A glutamate juts from a helix of a CARD domain-containing protein from Testudinoidea, with small alanines and positively charged side chains close by. That protein is our target, and the binder is an antibody Fv. Every structure and binding outcome here is a computer prediction, and none has been measured.

The target sequence: FRHSLTILLNPAGSGGKGQQPEPSDSATGKEEEHFVDRYRVQLIERTTPVEPILDLLHGTVLDNEQYQTIRSGSTSQEKMRKLYQLMPSWNKKCKDQFYEALKAKNRFLIEDLEGN

The starting design: VH: DVQLQESGPSLVKPSQTLSLTCSVTGDPGSSDDWSWIRKFPGNRLEYMGFVFGSYIIFYNPSLKSRISITRDTSKNQYYLDLNSVTTEDTATYYCANVDLDYWGQGTLVTVSA VL: DIVLTQSPATLSVTPGNSVSLSCRASQSISSYLHWYQQKSHESPRLLIKYVSQSVSGIPSRFSGSGSGTDFTLSINSVETEDFGMYFCQQDYGLVDTFGGGTKLEIK

Backbone model:
């Protein structure tokens, strides 16, 4: 668990602009797609339980109205879809917090996706 | 391999703050994924809280107003502060990773007048 | 909080016999249940993760089963080194919780 997240979230300076630490990165894009955007479909399908993730984000990334709306979903998938409806308004810091919450509570899922 | 070592006072007076340090060695790249657990007399274990990555901190609601977990990544050290202690806080305190597969040795802290 | 209830509180066994330790959760925790051993003056040691997954360095005589709310740790042919406390732990909810423990002792 210790050798995956820190590497991905290190400041851009650790690899440099000319450095391509992820050879699978798009050669045409200059900005790397965030993990939570890249794996949207798999995270919606496979993340369970979702409520601990929401609890970790409550009061920082999610305000109370957003938190309660997402919790109203009847399935883990529905909760995740509601969460992702907010994603277009998130900056990198919000996405980093979501990633860290995911890894703290669903480490095996996150490590499986990172190994792909 | 990763090694965890708790350090701090073994005796604390009621109403004071219990302060412990967890020193982590053998982990050159990842130092942000650590938790505190305590074991009371009578073998009851209680999960106290964790820090994870750059942003995520969790405190058990039973301790929320009294607990603080902080870190100094340059020293690879993690700190537990538990304020306003009572004799009921007498326990062996462990640091561990968030997944609870690496544990320190534990340090007994007695709260006594 | 999710309450884990372990039974029995104490289990006396003659070395060579097999035993089963029970852990029951107050709600379904899927397969997010783990087992630890703690011997006197030692820290907890992970034995089994996710109900039944083996852990490197743990003897094969330890195995786990169950799902949902009812879980079992089995020890085939108990050895003298196995005596001590056994705890179940769940990480399904936000707050990790532990069972009250089962003490395994020589009969």
């Amino acid at each position: 668990f210790r050798h995956s997240l820190t590497i991905l979230l290190n400041p851009a300076g650790s690899g440099g602009k000319g450095q391509q630490p992820e050879p699978s990165d798009s050669a045409t894009g200059k900005e790397e797609e965030h993990f939570v955007d890249r794996y949207r479909v798999q995270l919606i399908e496979r993340t369970t339980p979702v409520e601990p993730i929401l609890d970790l984000l409550h009061g920082t990334v999610l305000d109370n109205e957003q938190y309660q709306t997402i919790r109203s979903g009847s399935t883990s998938q529905e909760k995740m879809r509601k969460l992702y409806q907010l994603m277009p308004s998130w900056n990198k810091k919000c996405k980093d917090q979501f990633y860290e919450a995911l890894k703290a509570k669903n480490r095996f899922l996150i490590e499986d996706l990172e190994g792909n | 391999d990763v090694q965890l070592q708790e350090s701090g006072p073994s005796l604390v007076k009621p109403s004071q703050t219990l302060s412990l340090t967890c020193s982590v060695t053998g982990d050159p790249g990842s130092s942000d994924d650590w938790s505190w657990i305590r074991k009371f007399p009578g073998n009851r274990l209680e999960y106290m809280g964790f820090v994870f990555g750059s942003y995520i901190i969790f405190y058990n609601p039973s301790l929320k107003s009294r607990i603080s977990i902080t870190r100094d990544t340059s020293k690879n050290q993690y700190y537990l502060d538990l304020n306003s202690v009572t004799t009921e806080d007498t326990a062996t305190y462990y640091c561990a990773n968030v997944d609870l597969d690496y544990w320190g040795q534990g340090t007994l802290v007695t709260v006594s007048a | 909080d999710i309450v884990l209830t372990q039974s029995p509180a104490t289990l006396s066994v003659t070395p060579g016999n097999s035993v089963s330790l029970s852990c029951r959760a107050s709600q379904s925790i899927s397969s997010y249940l783990h087992w630890y051993q703690q011997k006197s003056h030692e820290s907890p040691r992970l034995l089994i993760k996710y109900v039944s997954q083996s852990v490197s360095g743990i003897p094969s005589r330890f195995s786990g089963s169950g799902s949902g709310t009812d879980f079992t740790l089995s020890i085939n042919s108990v050895e003298t080194e196995d005596f001590g406390m056994y705890f179940c732990q769940q990480d399904y909810g936000l707050v990790d919780t532990f069972g009250g423990g089962t003490k395994l002792e020589i009969k």

Binder residues always carry VH or VL and are numbered sequentially along each chain, not by an antibody scheme. Residues without a prefix, like our glutamate E100, are the target's. At the start, the second VH loop gathers around E100, VH D99 pairs with R107, and the VL loops reach from P49 and L56 across to K105. At each step, a script edits the best design so far, the incumbent.

Problem: Step 1 combines VH Y55F, VH N97S and VL G93A. VH Y55 lies against K93, D96, Q97 and E100, with its backbone hydrogen-bonded to E100. VH N97 has no lasting contact, and the backbone of VL G93 bonds to K105. What do these edits do to binding?

Solution: They severely impair predicted binding, and the incumbent stays. The variant cannot be placed reliably on the target. The lost hydroxyl or the methyl added to glycine could be responsible, but the edits cannot be separated.

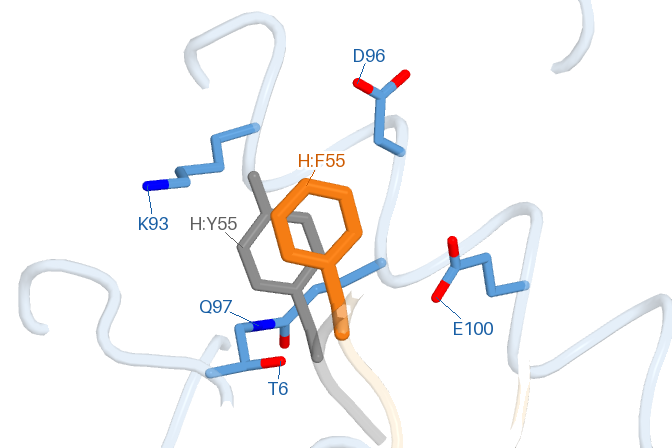
VH Y55F near K93, D96, Q97 and E100, with the old side chain gray, the new one orange and target residues blue. Here and below, any dashes link polar atoms that lie close in one sampled model; the text follows the consensus of the predictions, so the two can differ.

Problem: Step 2 is VH S30P, at a first-loop serine with no settled contact. What is it likely to do to binding?

Solution: Likely nothing, as the prediction is about the same, so the incumbent stays. Proline does not engage the target either, and the loop seems to tolerate its rigidity.

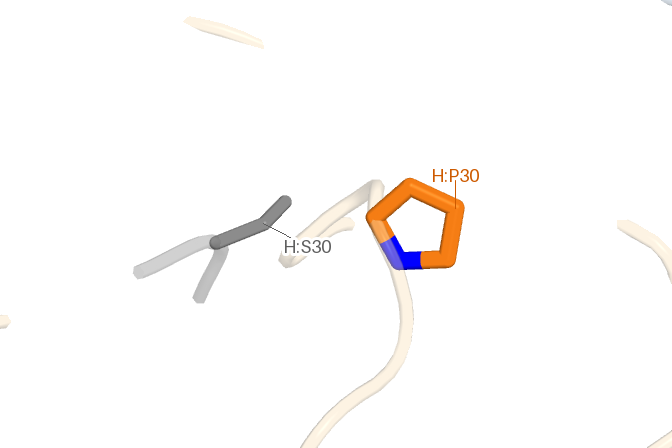
VH S30P, with the old binder overlaid on the new pose and no target residue near enough to draw.

Problem: Step 3 is VL L94M. This third-loop leucine nestles against P52, D55 and L56. Could you tell me whether the variant loses or gains affinity?

Solution: It loses a great deal of predicted affinity and is dropped. The binder shifts, and methionine keeps only D55. A new salt bridge from VH D33 to R107 does not compensate. Branched leucine probably fits the greasy surface of P52 and L56 better than a slender, flexible chain.

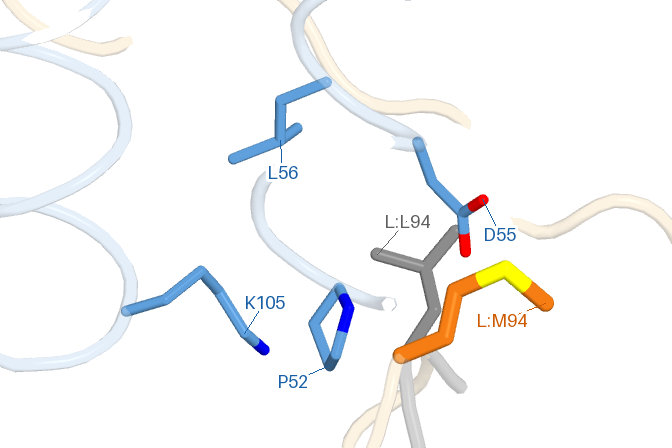
VL L94M with P52, D55, L56 and K105.

Problem: Step 4 is VH Y55N, replacing the ring that lies along K93, D96, Q97 and E100. Would it disrupt binding?

Solution: Yes, predicted binding is badly disrupted, and tyrosine stays. No trustworthy pose emerges. A short amide presumably cannot cover the stretch of helix that the ring does.

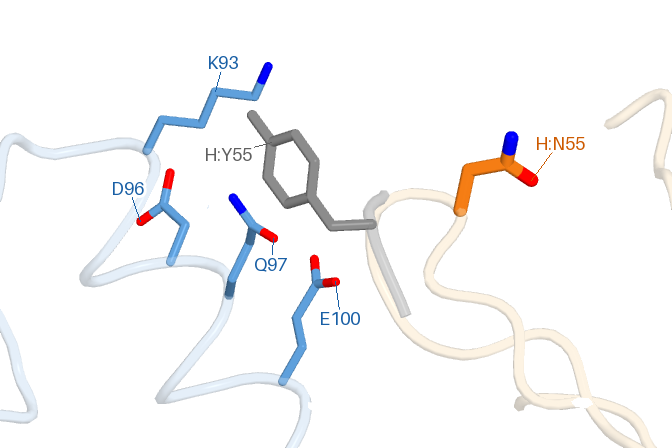
VH Y55N laid onto the earlier pose, with K93, D96, Q97 and E100.

Problem: Step 5 combines VH G53L, VH Y102E and VL Y32R. VH G53 grazes E100, VH Y102 has no regular contact, and VL Y32 hydrogen-bonds to the backbone of T48. Does the variant gain or lose affinity?

Solution: It loses heavily in predicted affinity and is set aside. Its placement is uncertain. Leucine may crowd the loop beside E100, though any of the edits could contribute.

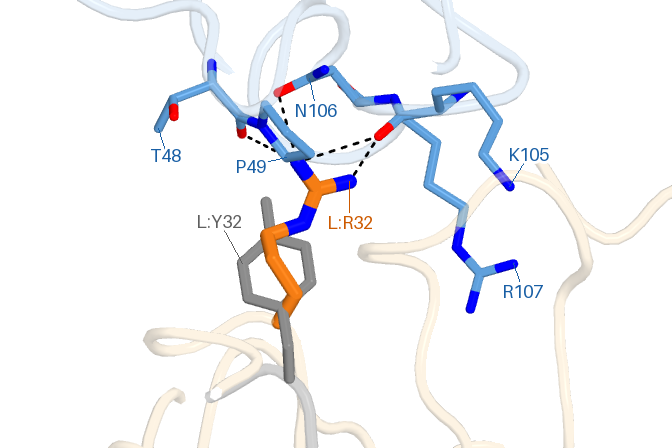
VL Y32R with T48, P49, K105, N106 and R107.

Problem: Step 6 brings VH G29H, VH D33I and VL L94E. Neither VH residue holds the target steadily in the incumbent, while VL L94 rests on P52, D55 and L56. How does binding respond?

Solution: Computed binding is greatly impaired, so the incumbent stands. There is no dependable pose to inspect. Putting a negative charge beside D55 and a hydrophobic patch is a plausible cause, but the VH edits remain suspects.

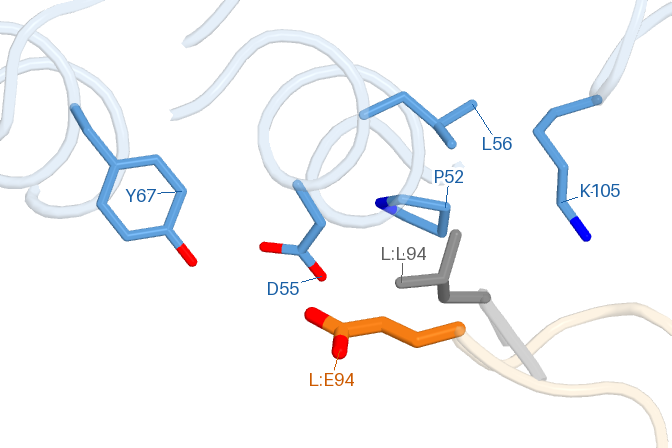
VL L94E laid onto the earlier pose, with P52, D55, L56, Y67 and K105.

Problem: Step 7 is VL Y32L, removing the first-loop tyrosine that bonds to the backbone of T48. What is the likely effect?

Solution: Likely very little. Predicted binding is about level, and the edit is not kept. The pose moves and leucine finds no stable contact, which suggests that the bond to T48 is dispensable.

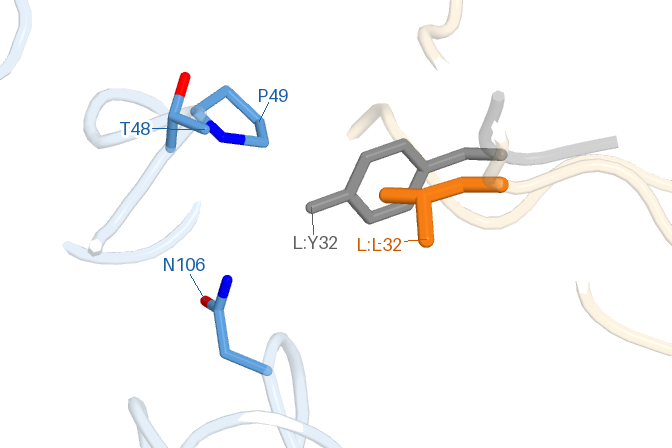
VL Y32L with T48, P49 and N106.

Problem: Step 8 joins VH S30T, VH G53M and VL D91E. VH S30 has no steady partner, VH G53 brushes E100, and VL D91 just reaches K105. Could you say whether affinity rises or falls against the incumbent?

Solution: Predicted affinity falls sharply, and nothing is carried forward. The binder finds no convincing position. Both variants with a bulky replacement for VH G53 have fared this way, so the loop may need glycine's small size or flexibility, though neither isolates that edit.

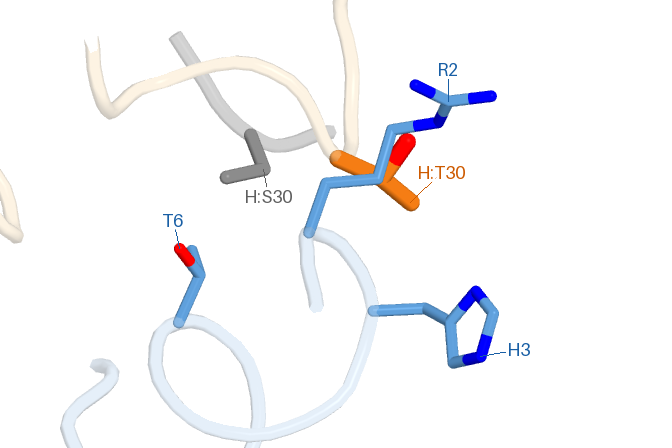
VH S30T laid onto the earlier pose, with R2, H3 and T6.

Problem: Step 9 is VH S54K, at a second-loop serine whose backbone bonds to E100. Would it disrupt binding?

Solution: No, it enhances predicted binding, and this variant becomes the incumbent. Lysine keeps the backbone bond, while VH D33 gains a salt bridge to R107. A positive charge may suit the surroundings of E100, but lysine forms no salt bridge itself, so the contacts explain the gain only partly.

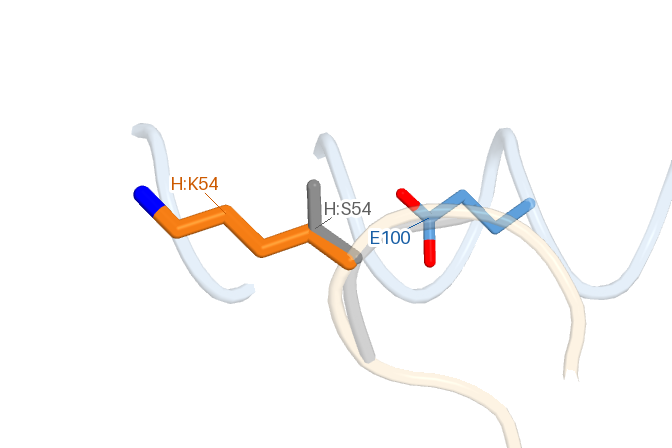
VH S54K beside E100.

Problem: Step 10 is VH I56M. The isoleucine presses against L56, E100 and A101, and its backbone bonds to E100. Is affinity gained or lost?

Solution: Predicted affinity is lost, and isoleucine stays. In a shifted pose, methionine keeps E100, A101 and the backbone bond, but trades L56 for Q97. Giving up a hydrophobic partner for a polar one is the likely cost.

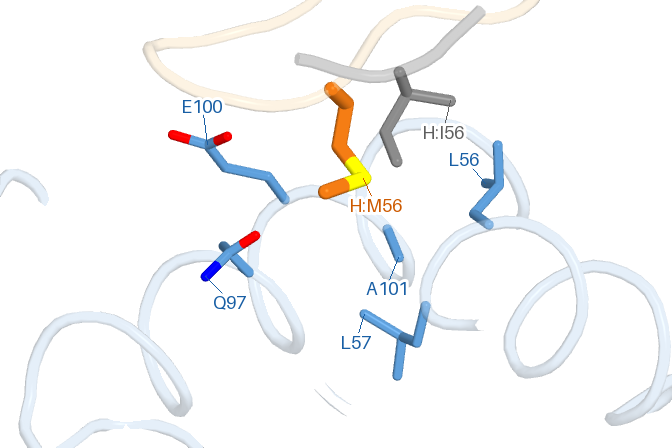
VH I56M with L56, L57, Q97, E100 and A101.

Problem: Step 11 tries VL D91E alone, lengthening an aspartate that only skims K105. What does that do to binding?

Solution: It impairs modelled binding and is discarded. Glutamate also only skims K105, so the contacts do not explain the loss.

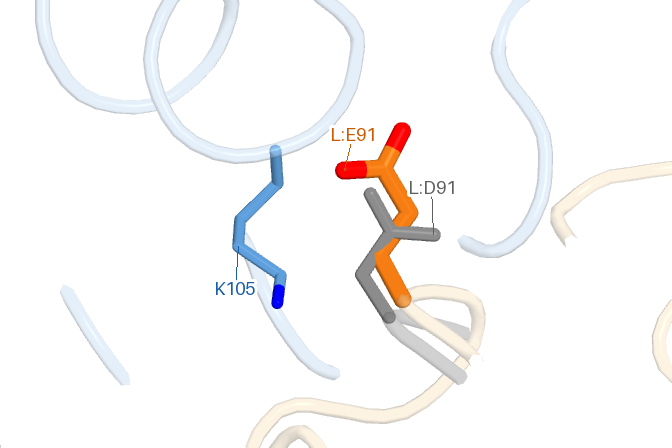
VL D91E beside K105.

Problem: Step 12 tries VL Y32R alone. In the current incumbent, the tyrosine leans on P49 and hydrogen-bonds to N106 and the backbone of T48. What is the edit likely to do?

Solution: Likely enhance binding. The prediction improves, and VL Y32R joins VH S54K in the incumbent. Arginine exchanges the old contacts for a hydrogen bond to the backbone of K105. Its long, positive side chain probably suits a carbonyl at the end of the helix, something leucine could not offer. The loss in step 5 now points toward the other edits, although the background has changed.

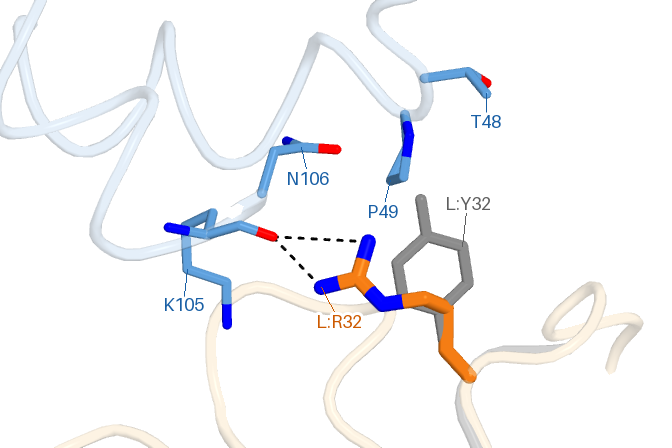
VL Y32R with T48, P49, K105 and N106, the old binder overlaid on the new pose.

Problem: Step 13 combines VH S31H, VH D33G and VH V98H. VH S31 has no lasting contact, VH D33 forms a salt bridge with R107, and VH V98, in the third loop, grazes A104. Could you tell me whether this variant loses or gains affinity?

Solution: It gains predicted affinity, and all three edits enter the incumbent. VH H98 sits against A104 and hydrogen-bonds to its backbone. VH H31 and VH G33 make no steady contact, so that bridge to R107 is gone, but VH D32 gains one to K103. Histidine plausibly fills the space over the small alanine, and glycine may let its loop adjust, but no single edit can take the credit.

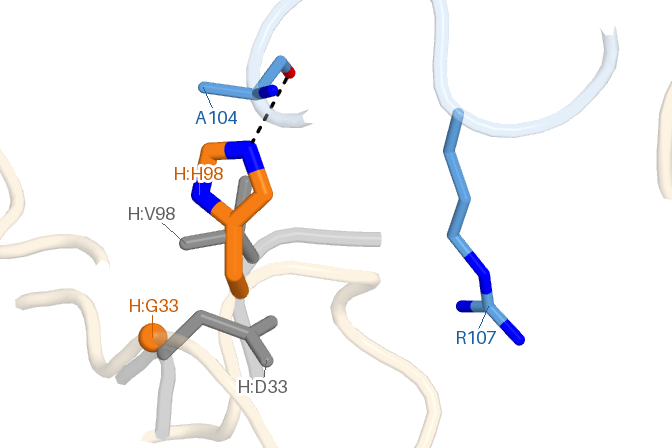
VH V98H and VH D33G with A104 and R107.

Problem: Step 14 is VL G93M, adding a long side chain where the glycine backbone bonds to K105. Would that disrupt binding?

Solution: No, predicted binding looks undisturbed, and the incumbent stays. Methionine keeps the bond and reaches P52, and the backbone of VL D91 gains a bond to K105. Meanwhile VH F58 loses its contact with L56, and VL D96 its salt bridge to K105. The gains and losses appear to cancel.

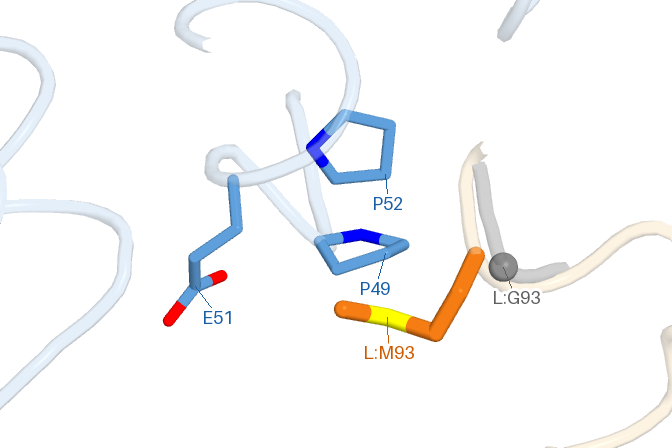
VL G93M with P49, E51 and P52.

Problem: Step 15 is VH Y55V. The tyrosine still spans K93, D96, Q97 and E100, with its backbone bonded to E100. Does the variant gain or lose affinity?

Solution: It loses predicted affinity and is dropped. Valine keeps the backbone bond but rests only on L9 and Q97, and neighbouring VH I56 loses its own bond to E100. As with asparagine, a smaller side chain seems unable to replace the ring's broad coverage.

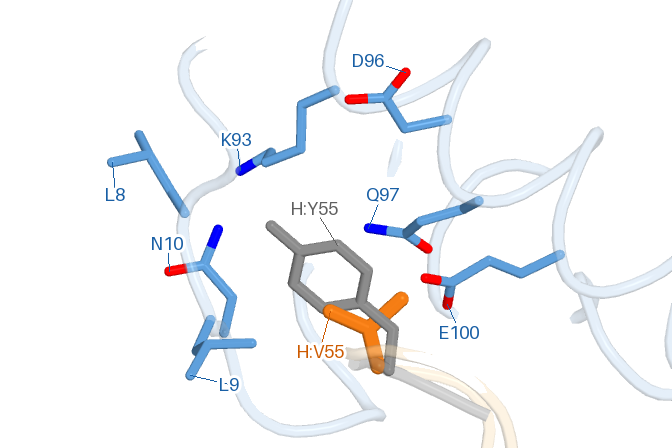
VH Y55V with L9, K93, D96, Q97 and E100.

Problem: Step 16 combines VH F52Y, VH I56P and VL L94M. VH F52 covers E100, K103 and A104. VH I56 touches L56, E100 and A101 and bonds to E100 through its backbone, while VL L94 meets P52, D55 and L56. What happens to binding?

Solution: Predicted binding is severely impaired, and the incumbent holds. No reliable pose is found. Proline lacks the backbone NH needed to donate a bond to E100, and VL L94M was already costly alone, so both are likely contributors. The effect of VH F52Y is unknown.

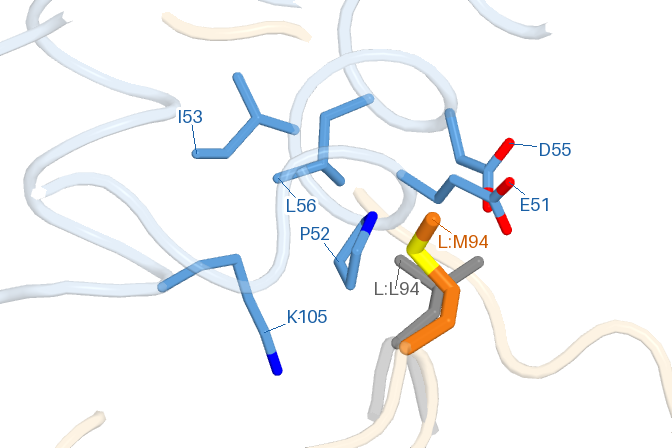
VL L94M laid onto the earlier pose, with P52, D55, L56 and K105.

Problem: Step 17 brings VH F58I, VL Y50L and VL D91N. VH F58 rests on L56, VL Y50 brushes F108, and VL D91 skims K105. What are they likely to do to binding?

Solution: Likely nothing overall. The prediction is about the same, and the edits are not kept. The pose shifts, with VH I58 still on L56, VL L50 out of steady contact, and the backbone of VL N91 bonded to K105. VL S30 picks up P49 and VL Y92 picks up P52, but VH F50 leaves L56 and A104, and VH I56 loses its bond to E100. Closer VL contact seems to offset looser VH contact.

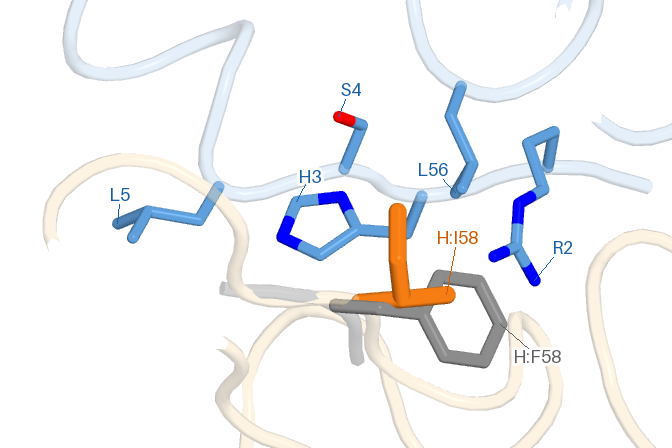
VH F58I with R2, H3, S4, L5 and L56, the old binder overlaid on the new pose.

The best design is the incumbent from step 13, carrying VH S31H, VH D33G, VH S54K, VH V98H and VL Y32R. It is predicted to bind far better than the start, and its interface is modelled with confidence.

The final design: VH: DVQLQESGPSLVKPSQTLSLTCSVTGDPGSHDGWSWIRKFPGNRLEYMGFVFGKYIIFYNPSLKSRISITRDTSKNQYYLDLNSVTTEDTATYYCANHDLDYWGQGTLVTVSA VL: DIVLTQSPATLSVTPGNSVSLSCRASQSISSRLHWYQQKSHESPRLLIKYVSQSVSGIPSRFSGSGSGTDFTLSINSVETEDFGMYFCQQDYGLVDTFGGGTKLEIK

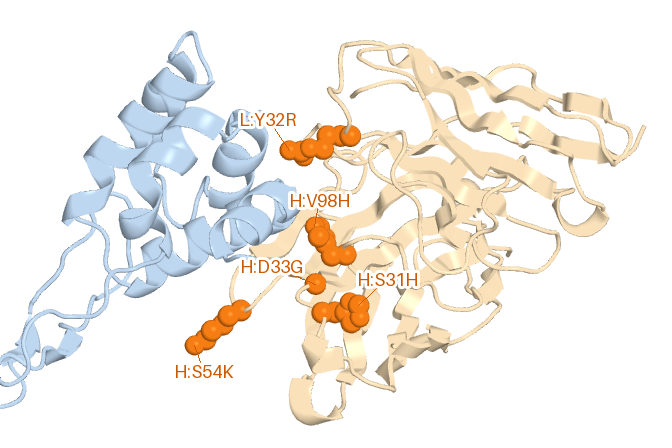
The final complex, with the target pale blue, the binder pale orange and side chains that differ from the start as orange spheres.

So what does this target want? The predictions favor a loop that offers E100 backbone hydrogen bonds from VH positions 54 to 56, with lysine, a broad tyrosine ring and a branched isoleucine in that order. They favor hydrophobic cover nearby, with VL L94 on P52 and L56, VH F50 and VH F58 on L56, and VH F52 over A104.

Around that core, they favor side chains that can hydrogen-bond to the target's backbone: VL R32 at K105 and, as part of a group of edits, VH H98 at A104. Aspartates meet the positive charges, with VH D32 at K103, VL D96 at K105 and VH D99 at R107.

The predictions argue against shrinking VH Y55, putting methionine at VH I56 or VL L94, and lengthening VL D91 to glutamate. On weaker evidence from combined edits, they also discourage bulk at VH G53, proline at VH I56 and a negative charge at VL L94.